Tuning a minibinder against a Bacillus DUF4352 domain-containing protein

The target, a DUF4352 domain-containing protein from Bacillus: MYSSKLSNKDNQRFLILHKRYREDFSPYLLSFFMRKKANIGDELRVRDVIFKVNEVSTTTEINDGQFISYKPNNDGAIFYLVNITIRNAGQESITTDTSFFELHKDKIKYSPSRIITADSGFFYYEGINPGLSQTGSVTFEVPQNESGFVLQVQTGMFGTEKGEINLQ

The starting design, an 83-residue minibinder: DPYVEDLSIREILAELRASPSPDAQAAARALERALRRRLRALGVHSDDFDVVVESAQKIRNPDGTTEIVVRLRDGTTQVLTFQ

Co-folded model of the target and the binder:
Amino acid sequence: MYSSKLSNKDNQRFLILHKRYREDFSPYLLSFFMRKKANIGDELRVRDVIFKVNEVSTTTEINDGQFISYKPNNDGAIFYLVNITIRNAGQESITTDTSFFELHKDKIKYSPSRIITADSGFFYYEGINPGLSQTGSVTFEVPQNESGFVLQVQTGMFGTEKGEINLQ
Amino acid sequence: DPYVEDLSIREILAELRASPSPDAQAAARALERALRRRLRALGVHSDDFDVVVESAQKIRNPDGTTEIVVRLRDGTTQVLTFQ
Repeated sequence: MYSSKLSNKDNQRFLILHKRYREDFSPYLLSFFMRKKANIGDELRVRDVIFKVNEVSTTTEINDGQFISYKPNNDGAIFYLVNITIRNAGQESITTDTSFFELHKDKIKYSPSRIITADSGFFYYEGINPGLSQTGSVTFEVPQNESGFVLQVQTGMFGTEKGEINLQ
Repeated sequence: DPYVEDLSIREILAELRASPSPDAQAAARALERALRRRLRALGVHSDDFDVVVESAQKIRNPDGTTEIVVRLRDGTTQVLTFQ
């Protein structure tokens, strides 16, 4: 039986088949509708990728060397930085992309700004070979007085498995 | 008092490269590198900067500083400042 609380983003709609009474509910079916959860500092595995948020911060501008700064385009916006480590625990190279990260506040979703600086402090969206990792800040432009974000992480392929990291 | 001039990104780079100021020339190289990073993220391997730049302005302030404001098509704004 489908529940009105199921959504399209929960991997093919969880059709609720009498959960309160059916002890034959498959563990695989139940895991389809449950998201893995973590906090800052925890390792969180999603498929063959391990995510760890190291810290969060905000800033009104991002400097890229001596001459360039980046500023939010919208009045009342600020940059929200999520410093994250991604490790490839799989057997093949992965190509990272901004679709790996989505910042959530209730029903509002923010995609990363593609800010990549010359120094090593910002996440760059390149391949990661097996056993290796990349650490850097992922940038989001958000309203400056907003808080209580959750970072949703995924690997982009077969978007059936996602993780959530509480950033409070 | 500030003098604002709308220019293409190619005109801006040409002016900066032609400047006798070492800071202007260094700013040009920094801007090119930053724009190339964005092009490579889109899989573009040429220096067709108009693919990523929406508009640009040169601002000359009365105090002698120059600002270059580059609006990128992804909604991000770069500001370059130098003497």

The site comprised the target's strand and loop residues from D64 to N73, a loop from R114 to A118, and Y125 on a helix. The binder's fourth strand paired with the first of these stretches, with T77, V79 and T81 making backbone hydrogen bonds to target K71, S69 and F67, respectively. On the binder's second helix, D23, A26 and A27 lay against target F67, R37 formed a salt bridge with target D64, and R38 hydrogen-bonded to the backbone of target R114. Every structure and binding outcome here was computed, with nothing measured experimentally.

Each mutant was built on the best design so far and compared with it. The first, L13I in the binder's first helix, ranked better and was kept. Neither leucine nor isoleucine made a steady contact with the target, so the interface offered no explanation. The differently branched side chain may have altered packing within the binder.

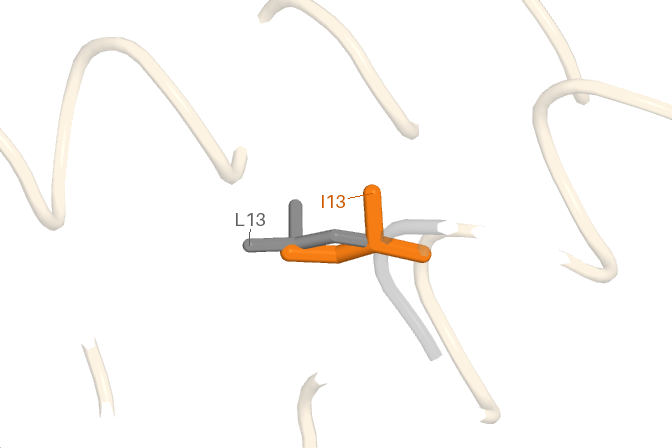
Binder L13I, with the old side chain gray and the new one orange; target residues, blue in close-ups, are too distant to appear here. Only one of the repeated predictions is pictured each time, with dashes for its possible hydrogen bonds; only those that persist from model to model count as bonds in the text.

Combining A34S in the second helix with L80N in the fourth strand reduced predicted binding. Serine gained a hydrogen bond to target Y70, and binder R37 picked up target I116. However, where leucine had packed against target I68, asparagine only grazed that residue and F67. A polar amide may have been poorly suited to these hydrophobic neighbours, although the two replacements were not tested separately.

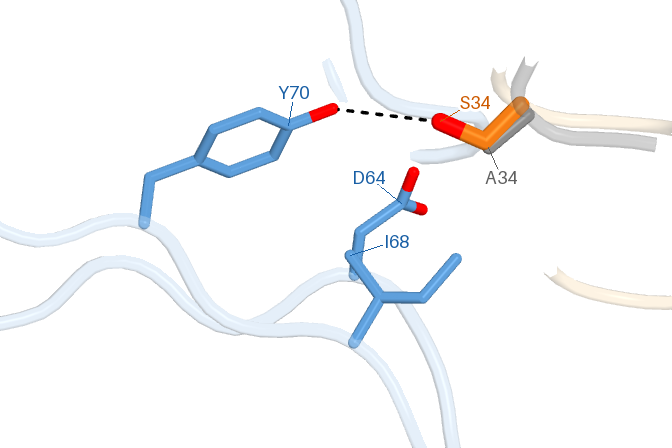
Binder A34S beside target D64, I68 and Y70.

Q78Y, in the fourth strand, ranked far worse. Glutamine had rested against target I68 and Y70 and hydrogen-bonded to the latter. With tyrosine, the binder could not be placed reliably on the target, leaving no new contacts to interpret. Possibly a rigid ring could not fit where a flexible chain had.

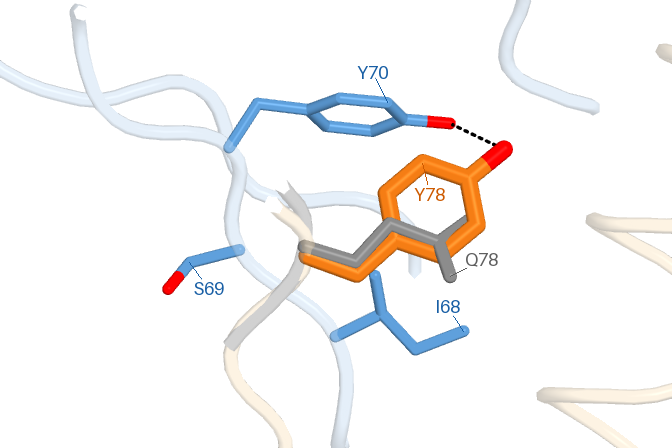
Binder Q78Y with target I68, S69 and Y70.

With T77I and Q78M together, the modelled interaction got stronger, and both were carried forward. Isoleucine kept the backbone bond to target K71 and packed against target N73, to which threonine had hydrogen-bonded. Methionine stayed on target I68 and Y70 without glutamine's hydrogen bond. Elsewhere, binder G75 lost its bond to target N73, while binder R37 gained contact with target I116. Nonpolar packing seemed to make up for the lost polar contacts, but neither replacement could take the credit alone.

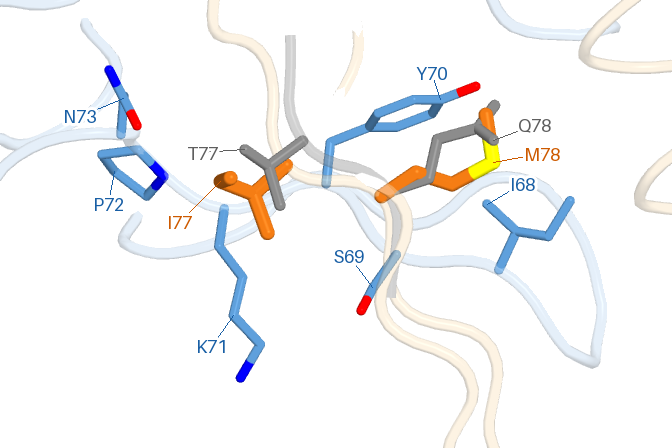
Binder T77I and Q78M along target residues I68 to N73.

R37F in the second helix plus T81W in the fourth strand was predicted to weaken binding severely. Arginine had paired with target D64 while lying along I116, T117 and A118; of these, phenylalanine retained only I116. Tryptophan preserved the backbone bond to target F67, and binder T76 gained contact with target I115. Leaving the target's aspartate without a positive partner was a plausible cost, though the bulky tryptophan may have contributed.

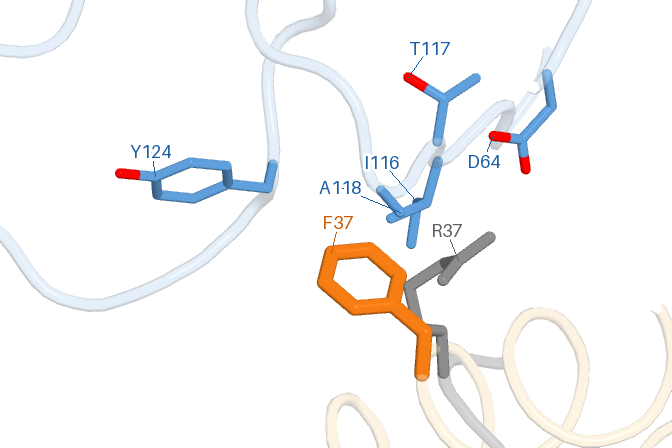
Binder R37F near target D64, I116, T117 and A118.

M78F ranked worse. Phenylalanine still contacted target I68 and Y70, but binder I77 lost its backbone bond to target K71, binder V79 came off the same lysine, and binder D23 left target F67. New contacts from binder D74 to target R114 and from binder G75 to target N73 apparently did not compensate. Taken with the tyrosine result, this suggested that a ring at position 78 disturbed the neighbouring strand pairing.

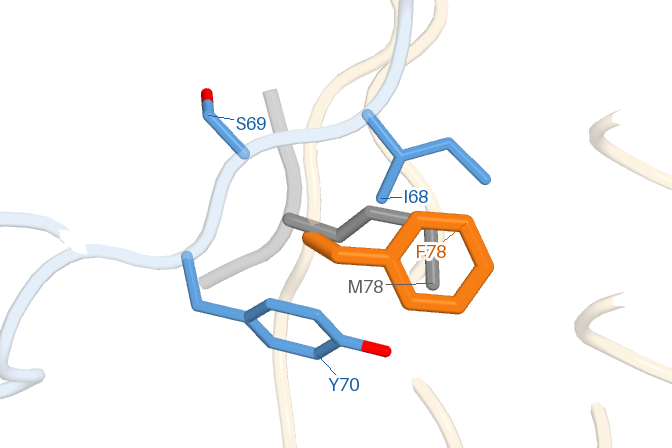
Binder M78F beside target I68, S69 and Y70.

The pair R37V and V79L was predicted to impair binding. In the strand, leucine did what valine had done, bonding to the backbone of target S69 and leaning on K71. In the helix, the short valine at position 37 reached target I116 but lost D64, T117 and A118. The contacts therefore pointed toward the arginine replacement, without isolating it.

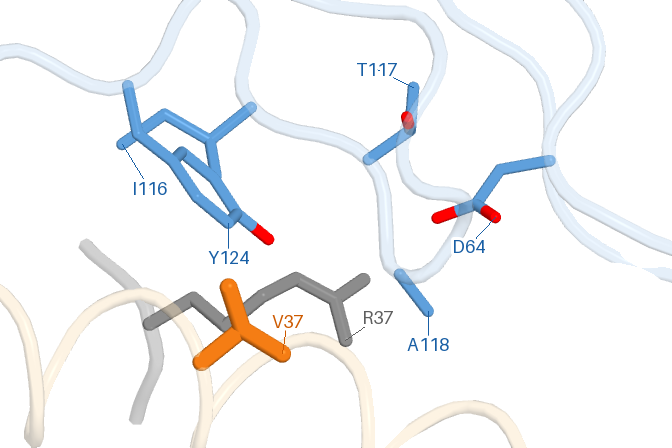
Binder R37V with target D64 and I116 to A118.

R40K in the second helix, together with L80F, made the modelled interaction much weaker. In the best design so far, R40 had packed against target Y125 and made a backbone hydrogen bond with it, whereas lysine held no consistent contact. Phenylalanine at position 80 touched target F67 as well as I68, but binder D23 lost its contact with F67. The larger ring may have crowded that patch, or losing target Y125 may have mattered.

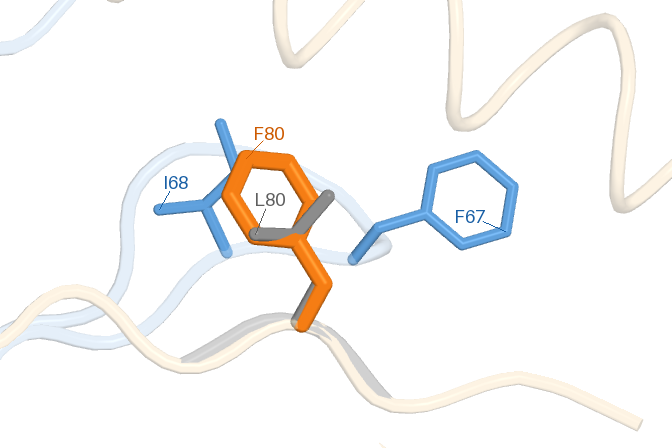
Binder L80F next to target F67 and I68.

D23E in the second helix and I68V in the binder's third strand improved predicted binding, and both were kept. Glutamate lay against target F67 as aspartate had, while binder position 68 had no steady target contact before or after. Binder A30 and L80 now also packed on target F67. The binder appeared to close more fully around that ring, whether through the longer glutamate, an internal adjustment around the smaller valine, or both.

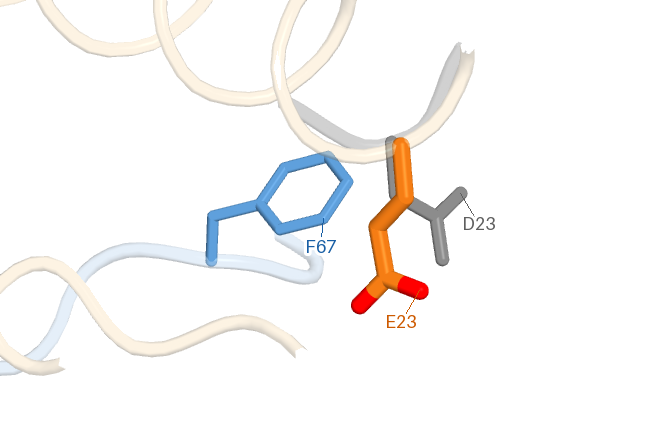
Binder D23E beside target F67.

L80V left predicted binding essentially unchanged, and leucine stayed. The shorter valine only brushed target F67 and I68, where leucine had packed against both. Close packing at this position thus seemed dispensable, at least with a small hydrophobic substitute. That made polarity a likelier problem than lost contact for the earlier asparagine.

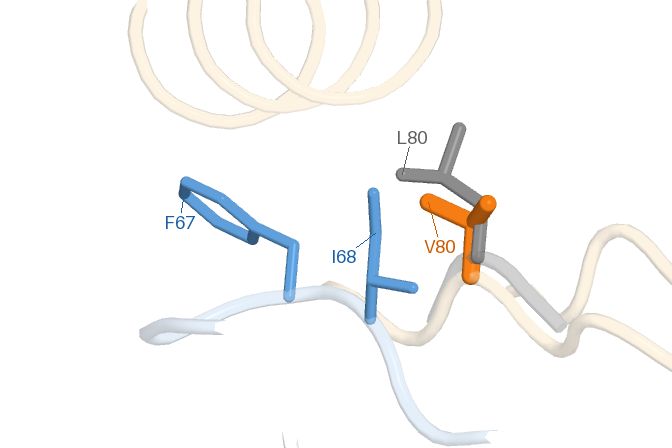
Binder L80V with target F67 and I68.

A mutant carrying A24V in the second helix and S46T in a loop ranked about the same and was not retained. Neither position engaged the target consistently with either side chain, in keeping with the neutral result.

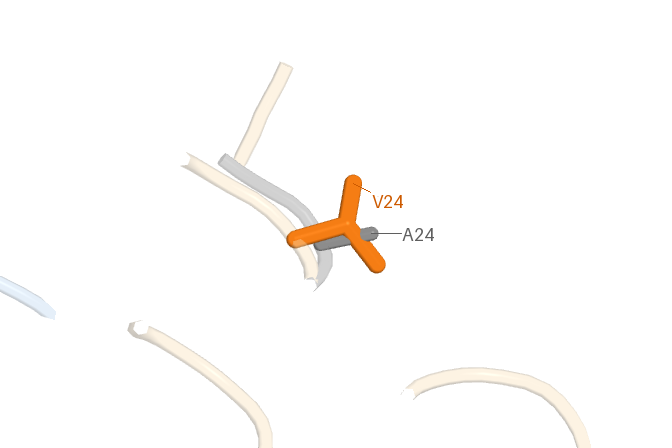
Binder A24V, with no target residue near enough to be drawn.

With A30L and R40K, both in the second helix, predicted binding was reduced. Leucine contacted target F67 as alanine had, but binder L80 lost its hold on that ring. Lysine packed against target Y125, although R40 no longer had a steady contact in the best design so far. Extra bulk at position 30 may have shifted how the helix and strand met the target. Still, R40K had also appeared in an earlier poorer mutant and could not be ruled out.

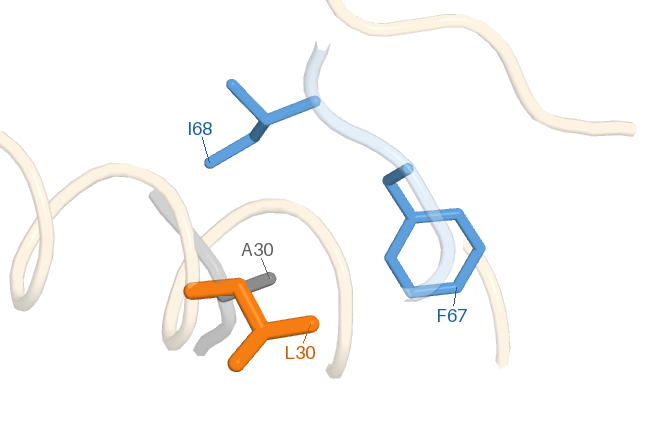
Binder A30L near target F67 and I68.

A30D combined with L80K ranked far worse. Alanine and leucine had both lain against target F67, with leucine also reaching I68, but the mutant gave no trustworthy bound arrangement. Burying charged groups against hydrophobic side chains costs them their surrounding water, which was a reasonable explanation for either replacement, though no contacts were available to support it.

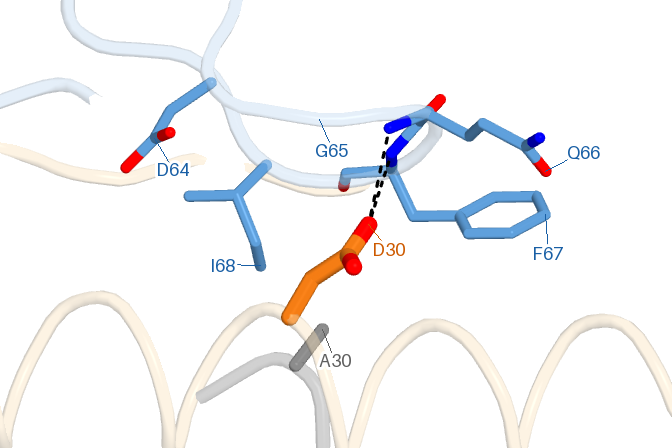
Binder A30D alongside target residues D64 to I68.

M78R weakened the modelled interaction. Arginine kept the packing against target I68 and Y70 and restored a hydrogen bond to Y70. Further bonds appeared from binder R37 to the backbone of target I116 and from binder G75 to target N73, so the contacts alone did not explain the decline. Perhaps placing a charge on this largely nonpolar surface cost more than the hydrogen bonds returned.

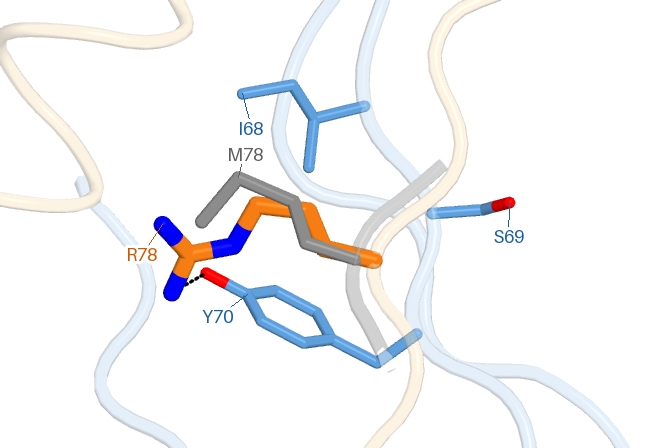
Binder M78R beside target I68, S69 and Y70.

The second-helix replacements A27I and R37L were together predicted to impair binding. Leucine at position 37 held on to target I116 but gave up the D64 salt bridge and the contacts with T117 and A118. Isoleucine still touched target F67, yet binder A30, L80 and F82 all lost contact with it. Either change could have been responsible, since one left the target's aspartate unpaired and the other may have wedged its ring away from the binder.

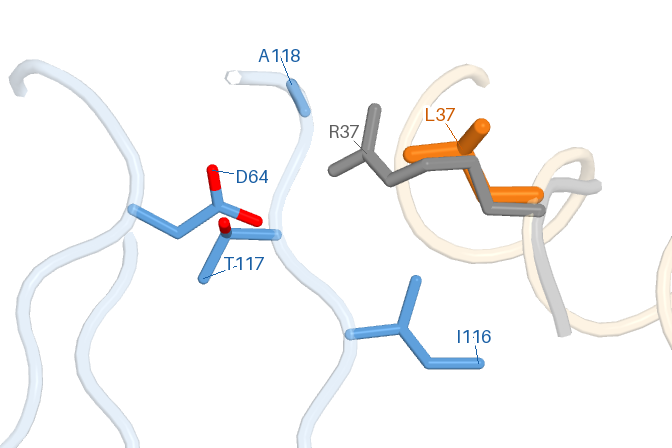
Binder R37L with target D64, I116, T117 and A118.

L31Y, also in the second helix, ranked worse. Tyrosine, like leucine, made only glancing contact with target I68, and binder A30 lost its packing against target F67. The larger side chain may have nudged the helix without adding anything useful at the interface.

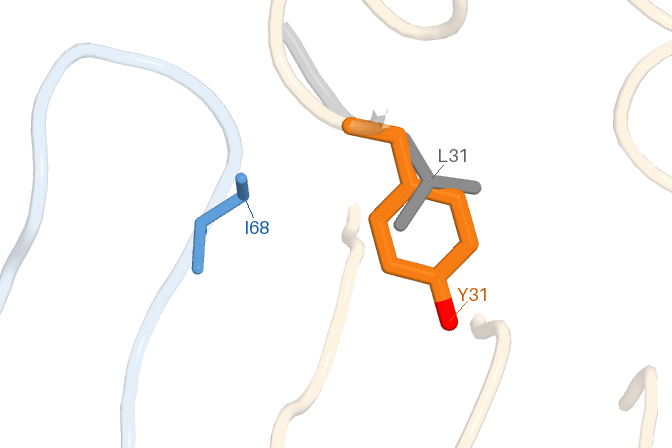
Binder L31Y near target I68.

When R37Q was paired with the loop replacement D74E, predicted binding was about the same, and neither was adopted. Glutamine kept only target I116 from arginine's contacts, but binder R33 took over the salt bridge to target D64. Glutamate packed against target R114, which aspartate had hardly reached. Binder G75 also bonded to target N73, and binder I77 packed on target K71. These gains may have offset the loss, suggesting that the target's aspartate could accept a positive partner from another turn of the helix.

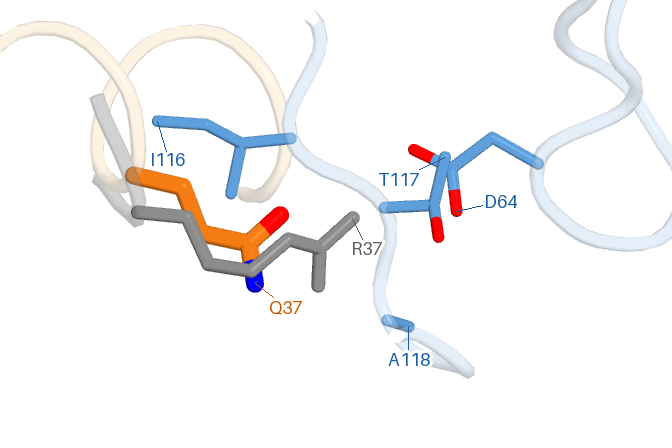
Binder R37Q beside target D64 and I116 to A118.

The best design overall carried L13I, D23E, I68V, T77I and Q78M. It ranked far better than the starting design, and its interface was predicted with confidence.

Its sequence: DPYVEDLSIREIIAELRASPSPEAQAAARALERALRRRLRALGVHSDDFDVVVESAQKIRNPDGTTEVVVRLRDGTIMVLTFQ

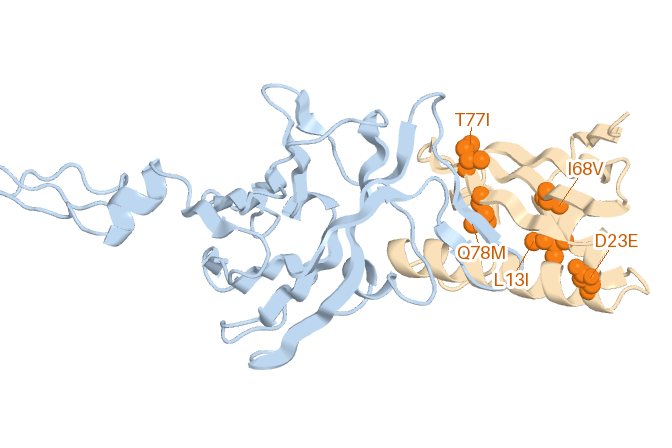
The whole final complex, with the target pale blue, the binder pale orange and the side chains that differ from the start as orange spheres.

For this target, the predictions favored a binder strand paired through the backbone at positions 77, 79 and 81 with target K71, S69 and F67. Isoleucine at 77 and methionine at 78 did well as a pair. Position 78, facing target I68 and Y70, appeared to prefer a flexible, uncharged side chain, since aromatic rings and arginine each ranked worse there.

They also favored a snug enclosure of target F67 by binder E23, A26, A27, A30, L80 and F82. Alanine looked safest at 27 and 30, leucine at neighbouring 31, and leucine or valine at 80. Added bulk at 27, 30 or 80, charge at 30 or 80, and a polar amide at 80 looked best avoided, although that evidence came from double mutants.

Finally, the predictions favored a positive partner for target D64. Binder R37 supplied one while also covering target I116 to A118, with binder R38 bonding to the backbone of target R114. Every mutant with a hydrophobic residue at 37 ranked worse, always alongside another replacement, and the only one that held level without R37 had another arginine making the salt bridge.